Scientist: The target is a cyanophycin synthase-like N-terminal domain-containing protein from Eggerthellaceae.

Its sequence is: MLVLERIAVRADRISVLVRLAPGAPRRTDAALAARVVAAFPDLPRHACVNDRGSTFSAVMNDTPLPHLLEHLVISLMLRDDATPAHAVHVGTTEWLNEAEGLARVEVTYTDDLVALRALRDATAFLNDEGRE

The starting minibinder is: MKRKGFELSDEELRFLLGIWAVLGDKGPLIIDLRKDIVAFEPADPNEPVLVATFEEAKAAYAEYEASGGKAPLRLPR

Backbone model:
Amino acid sequence: MLVLERIAVRADRISVLVRLAPGAPRRTDAALAARVVAAFPDLPRHACVNDRGSTFSAVMNDTPLPHLLEHLVISLMLRDDATPAHAVHVGTTEWLNEAEGLARVEVTYTDDLVALRALRDATAFLNDEGRE
Amino acid sequence: MKRKGFELSDEELRFLLGIWAVLGDKGPLIIDLRKDIVAFEPADPNEPVLVATFEEAKAAYAEYEASGGKAPLRLPR
Repeated sequence: MLVLERIAVRADRISVLVRLAPGAPRRTDAALAARVVAAFPDLPRHACVNDRGSTFSAVMNDTPLPHLLEHLVISLMLRDDATPAHAVHVGTTEWLNEAEGLARVEVTYTDDLVALRALRDATAFLNDEGRE
Repeated sequence: MKRKGFELSDEELRFLLGIWAVLGDKGPLIIDLRKDIVAFEPADPNEPVLVATFEEAKAAYAEYEASGGKAPLRLPR
């Protein structure tokens, strides 16, 4: 389970504190990644700075669960009709306290309502998939 | 009655973002989902942080809208 504790909405980005429940997986695995890509086929092609490559595909089978949340939010914002066709979103994820499962996810946005709805829907998606 | 994730309704998003838009360049909107509290932090550090529960924010925004934007938007803190 992912629980969003606090959201900061700034002029050009949102920042969220995400807590993983004690029994929740900290990282993705190949089975989860496959299910998520079926619903979000653009995810493997997202640009992503990581130590294995230049796209999310390089790490998506074994990356922190909050990092997957970041990319789901970006995918949902990009598919929203209100988002300009040329929009580019930048995201970052970091553990604030990995032992306690506390992370910060930050993404830039073009429309604050779209961003918050994307965050809601991405969180709900992962919480439903995590129950399997 | 605590939320188990990010469960803000479309109505809640509407009044939170609506207030933030009316306040303008007041700095970030801070949403505390554990307590259903919103804070509007001013860009000017000499101005106070405006804090409200979601119920207080909802009521304030509804009153502002009913006036057609003529009445000031008033938060309790």

Colleague: Every structure here, and every gain, loss or tie in binding, is computed rather than measured.

Scientist: Tell me whether W20R affects how the binder binds the target.

Colleague: It doesn't appear to, in the predictions. Trp20, in the binder's first helix, rests against target Val9, Arg10 and Asp112. Arginine instead forms a salt bridge with Asp112 and a hydrogen bond to Val9's backbone. Polar bonds seem to make up for lost packing, and the parent sequence stays.

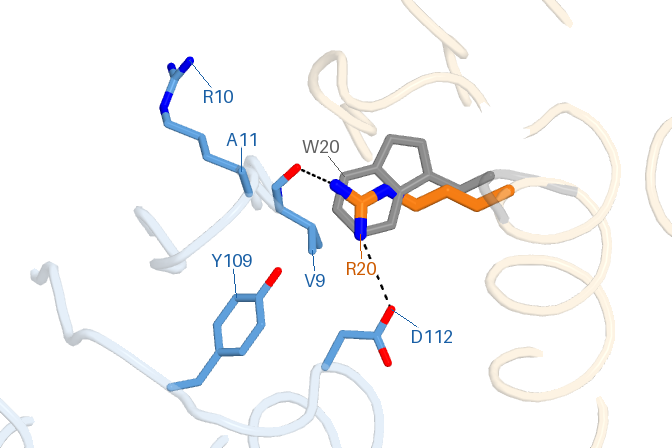
W20R near target Val9, Arg10 and Asp112, with the old side chain gray, the new one orange and target residues blue. Each close-up shows one of several predicted models, with close polar atoms joined by dashes; the text goes by what most predictions agree on, which may be fewer bonds.

Scientist: Assume K4L were introduced. Is binding predicted to drop?

Colleague: No, it's predicted to stay level. The binder's loop residue Lys4 only grazes target Leu2 and Val3. Leucine reaches target Met1 and Asn127, but those contacts apparently add little, so Lys4 remains.

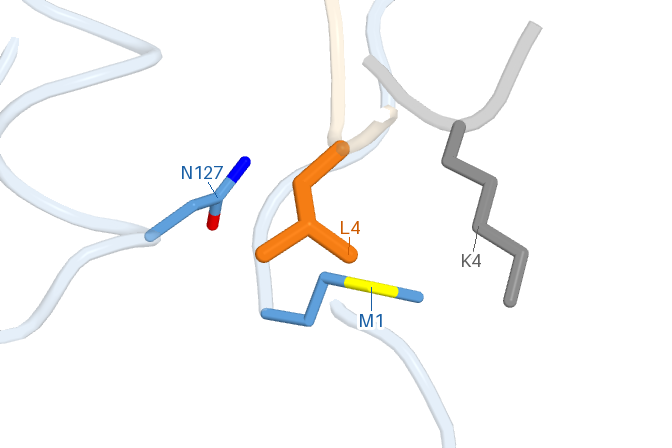
K4L beside target Met1 and Asn127.

Scientist: Statement: W20L/L33E would impair recognition of the target. True?

Colleague: True, predicted recognition is impaired. Leu20 hardly reaches target Val9. The binder's loop residue Leu33 sits against target Leu4 and Ile7 and bonds to Glu5's backbone, whereas glutamate makes no lasting contact. Both sites lose their grip, so I can't assign blame. Neither mutation is kept.

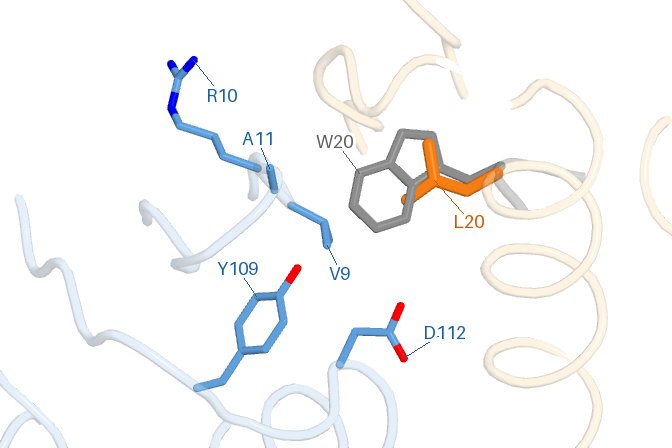
W20L near target Val9, Arg10 and Asp112.

Scientist: What's the verdict on L13R?

Colleague: Very unfavourable, with much weaker predicted binding. Leu13, in the binder's first helix, meets target Leu113 and Leu116. Arginine still touches them, but brings positive charge close to target Arg120, which loses its hydrogen bond to binder Leu8's backbone. Repulsion and extra bulk probably both hurt.

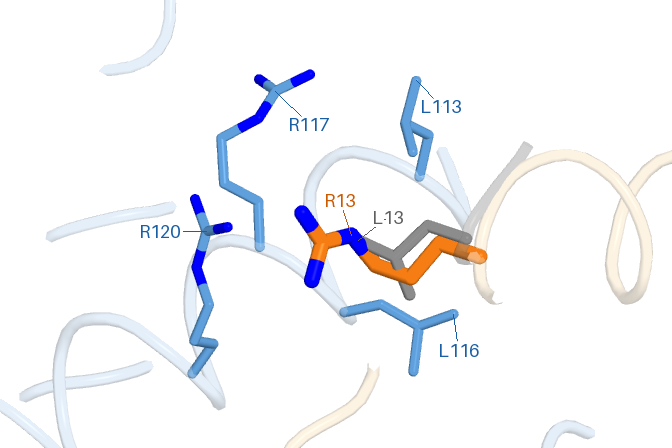
L13R among target Leu113, Leu116 and Arg120.

Scientist: Weaker or stronger: the binder with D10E/R34E?

Colleague: Neither, as modelled. In the binder's first helix, Asp10 pairs with target Arg120, and glutamate pairs with Arg117 too. Loop residue 34 still touches target Glu5, but now shares its charge. The effects may cancel, or both may be small. The parent sequence stands.

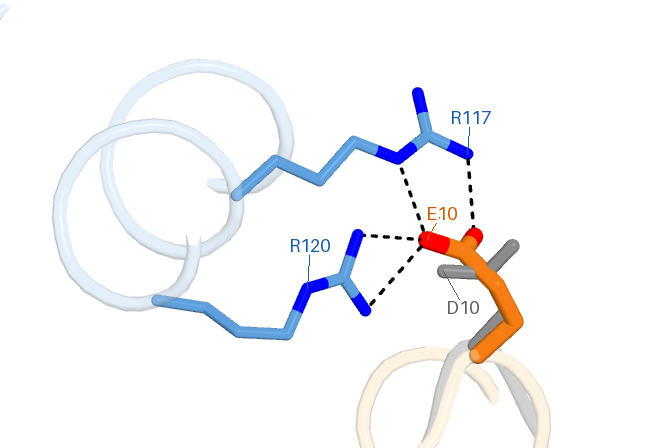
D10E with target Arg117 and Arg120.

Scientist: Tell me whether R34K affects binding.

Colleague: Apparently not, by prediction. Lysine keeps the positive charge and the contact with target Glu5, adding a backbone hydrogen bond to it. Elsewhere, binder Arg14 ends up near the like-charged target Arg117. With no net gain, Arg34 stays.

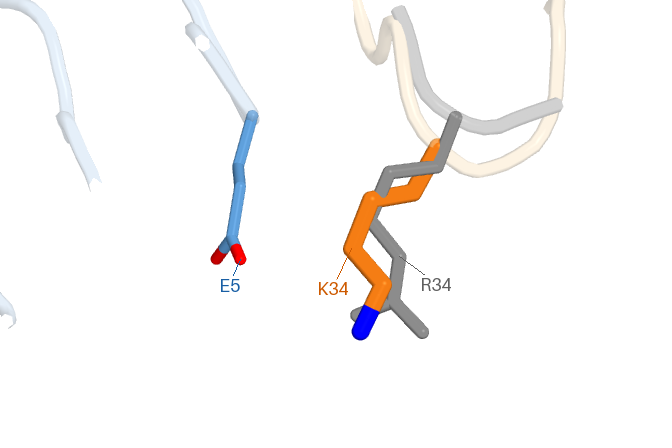
R34K beside target Glu5.

Scientist: Suppose P28T is introduced. Does predicted binding drop?

Colleague: No, it's predicted to rise. Pro28 lies in the binder strand that pairs with a target strand, and it touches target Arg10. Threonine touches Ala8 as well, while binder Trp20 gains a hydrogen bond to target Asp112. Threonine generally suits strands better than proline, which may help. P28T joins the parent sequence.

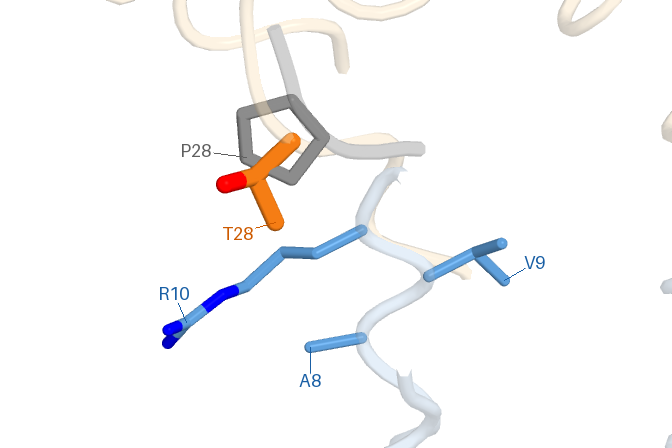
P28T beside target Ala8, Val9 and Arg10.

Scientist: Statement: L33F would impair recognition. True?

Colleague: True, according to the prediction. Phenylalanine keeps leucine's contacts with target Leu4 and Ile7 and the backbone bond to Glu5. However, binder Trp20 loses its hydrogen bond to target Asp112, and binder Phe6 leaves target Thr123. The larger ring may shift how the binder sits.

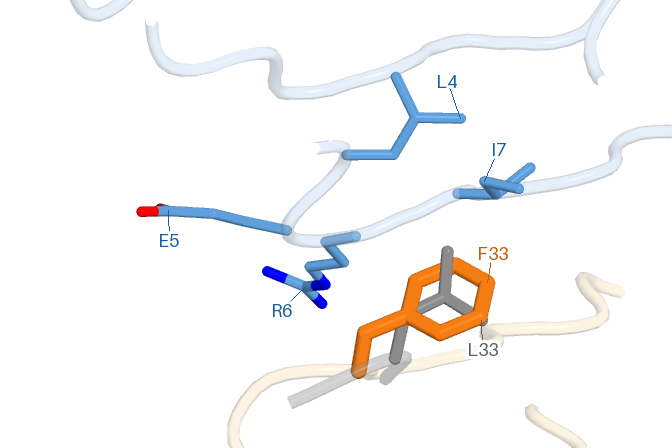
L33F near target Leu4, Glu5 and Ile7.

Scientist: And the verdict on L33N?

Colleague: Unfavourable, with weaker predicted binding. Asparagine bonds to the backbones of target Leu4 and Glu5, but gives up the nonpolar packing against Leu4 and Ile7. Taken with phenylalanine, this suggests the site favors both leucine's shape and its hydrophobicity. Leu33 stays.

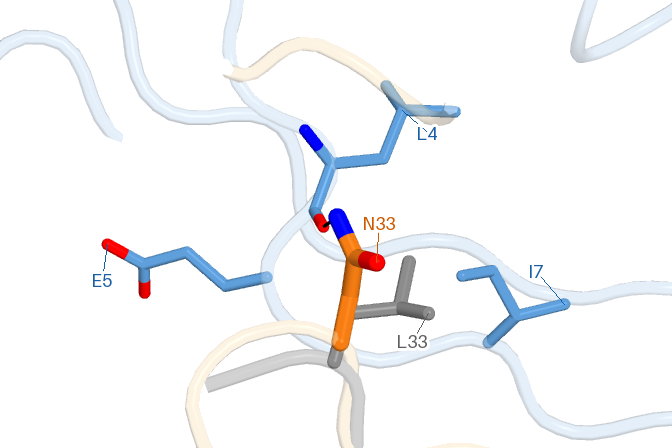
L33N near target Leu4, Glu5 and Ile7.

Scientist: Weaker or stronger with F6Y/W20R?

Colleague: Stronger, as predicted. The binder's loop residue Phe6 lies against target Leu4, Ile7, Leu119, Arg120 and Thr123. Tyrosine shifts to touch Leu4, Thr123 and Ala124. Arg20 replaces tryptophan's broad packing with a salt bridge to target Asp112 and hydrogen bonds to Tyr109 and Arg10's backbone. W20R alone was neutral earlier, but the parent sequence has changed since, so this design can't divide the credit. Both mutations carry forward.

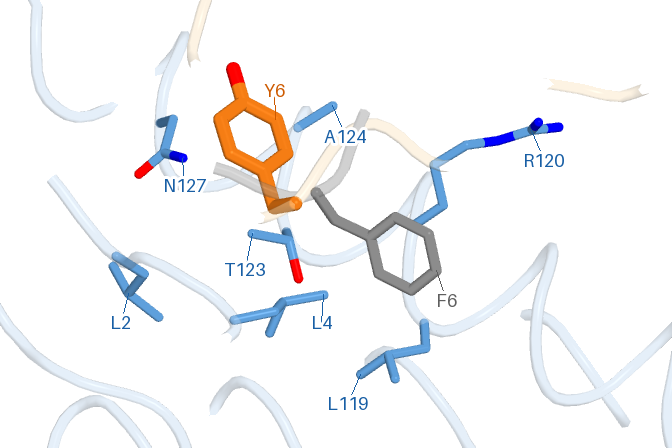
F6Y near target Leu4, Arg120, Thr123 and Ala124.

Scientist: Tell me whether R20V affects how the binder binds.

Colleague: It seems to: predicted binding weakens. Valine touches target Val9, Asp112 and Leu113, but can form neither the salt bridge to Asp112 nor the hydrogen bond to Tyr109. A small nonpolar side chain seems a poor substitute, so Arg20 stays.

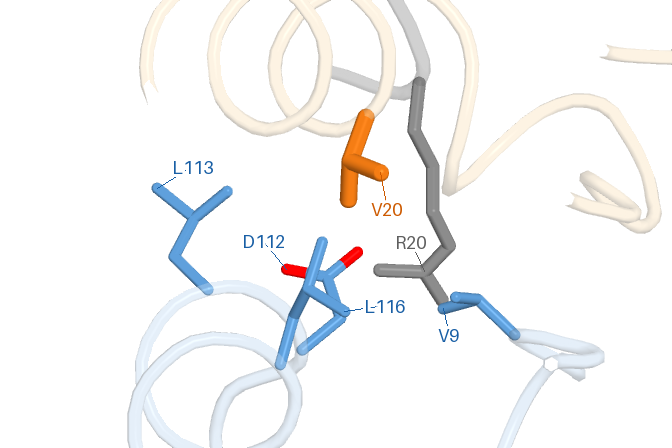
R20V near target Val9, Asp112 and Leu113, with the old binder laid onto the new pose.

Scientist: Assume L29M were introduced. Is binding predicted to drop?

Colleague: No, it's expected to hold level. This binder strand residue keeps its backbone hydrogen bond to target Val9, and methionine adds some packing there. The backbone probably does most of the work, so the parent sequence is unchanged.

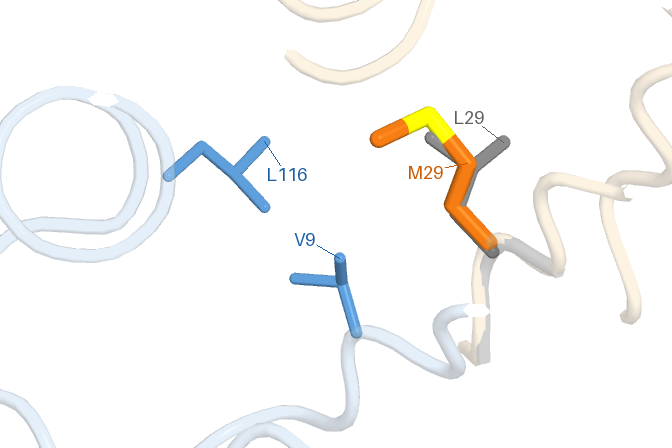
L29M near target Val9 and Leu116.

Scientist: Statement: G5F would impair recognition. True?

Colleague: Not true; predicted recognition improves. The binder's loop residue Gly5 offers only a backbone hydrogen bond to target Leu4. Phenylalanine trades that for packing against Leu4, Ile7, Leu116, Leu119 and Arg120, much the same patch that the original Phe6 occupied. Covering this largely hydrophobic surface while Tyr6 lies alongside is the likely benefit. G5F enters the parent sequence.

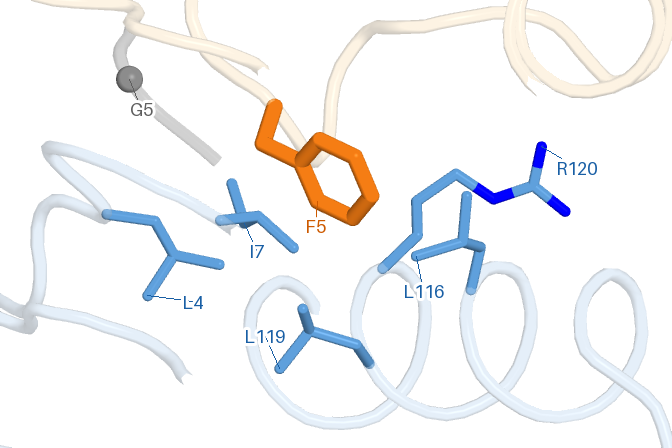
G5F among target Leu4, Ile7, Leu116, Leu119 and Arg120, with the old binder laid onto the new pose.

Scientist: What's the verdict on L13F?

Colleague: Unfavourable; modelled binding is weaker. Binder Leu13 now touches target Leu116, Arg117 and Arg120, and phenylalanine adds Leu113. Yet binder Leu33 loses its hold on target Leu4 and Glu5. As with arginine, a larger residue here may disturb the fit elsewhere.

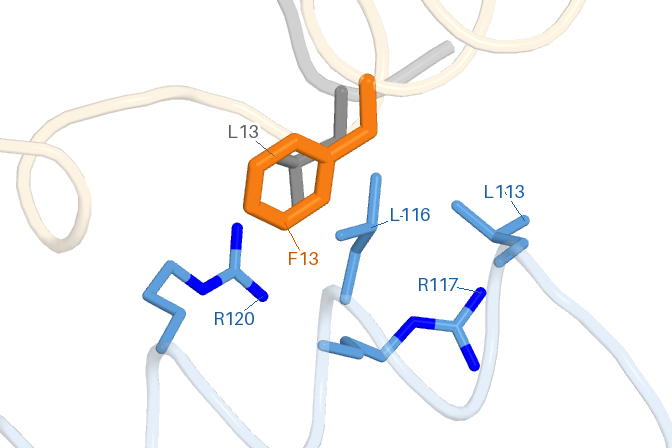
L13F among target Leu113, Leu116, Arg117 and Arg120.

Scientist: Weaker or stronger with L8I?

Colleague: Much weaker, in the prediction. With either side chain, this binder loop residue bonds to target Arg120 through its backbone, so its own contacts don't explain the drop. Binder Tyr6 does lose target Arg120 and Thr123, hinting that isoleucine's branching near the backbone reshapes the loop. Leu8 stays.

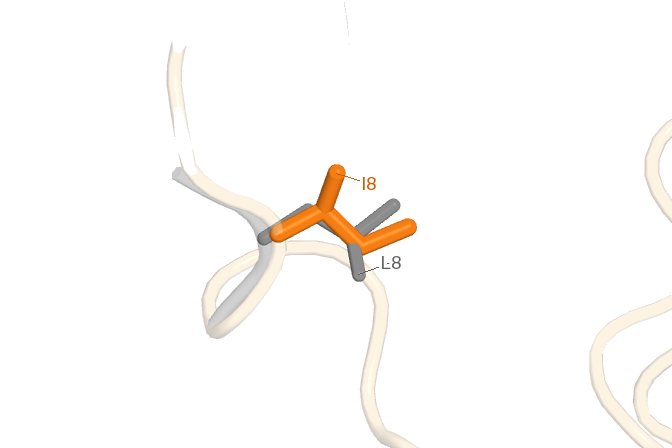
L8I, with no target residue close enough to be drawn.

Scientist: Tell me whether Y6F affects binding.

Colleague: It seems to: computed binding weakens. Phenylalanine touches target Arg120, Thr123 and Ala124 just as tyrosine does, while binder Leu33 loses target Leu4 and Glu5. This reversal supports keeping tyrosine in the current parent sequence, though the contacts don't reveal why its hydroxyl helps.

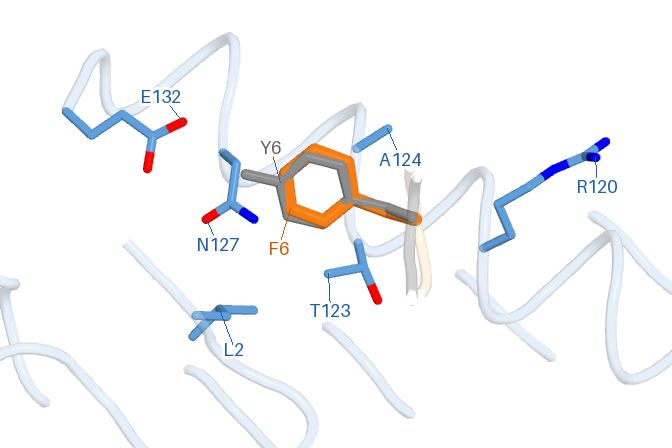
Y6F near target Arg120, Thr123 and Ala124.

Scientist: Assume R20W were introduced. Is binding predicted to drop?

Colleague: Yes, it's predicted to drop sharply. Tryptophan spreads over target Val9, Arg10, Ala11 and Asp112, but the salt bridge to Asp112 and the hydrogen bond to Tyr109 disappear. These two side chains were about equal in the starting binder, so arginine's advantage seems to depend on the other mutations. Arg20 stays.

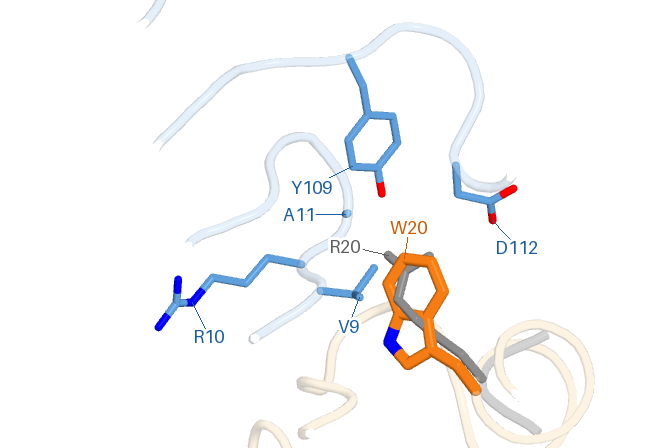
R20W near target Val9, Arg10, Tyr109 and Asp112.

Scientist: Which design is best overall?

Colleague: The one carrying G5F/F6Y/W20R/P28T. It has a confidently modelled interface and is predicted to bind far better than the starting binder.

Its sequence is: MKRKFYELSDEELRFLLGIRAVLGDKGTLIIDLRKDIVAFEPADPNEPVLVATFEEAKAAYAEYEASGGKAPLRLPR

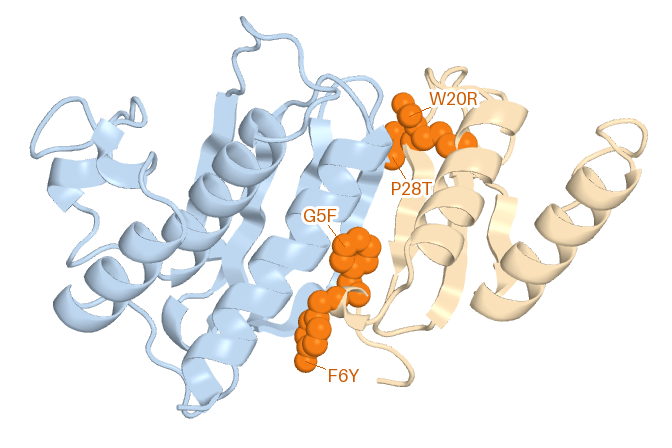
The final complex, with the target pale blue, the binder pale orange and side chains that differ from the start as orange spheres.

Scientist: What does this target want from a binder?

Colleague: The predictions favor an aromatic ring at binder position 5, covering target Leu4, Ile7, Leu116 and Leu119, with tyrosine at 6 against Arg120, Thr123 and Ala124. Along the binder's helix, they favor an acidic residue at 10 for target Arg120, leucines at 13 and 17 against Leu116 and its neighbours, and, in this setting, arginine at 20 for Asp112 and Tyr109. Threonine suits position 28, while the backbones of binder residues 29, 31 and 33 pair with target Val9, Ile7 and Glu5.

Binder positions 4, 29 and 34 tolerate the substitutions tried. The predictions argue against bulk or positive charge at 13, isoleucine at 8, and swapping Leu33 for a polar or aromatic residue. Once the other mutations are in place, they also argue against giving up Arg20's polar bonds for packing alone.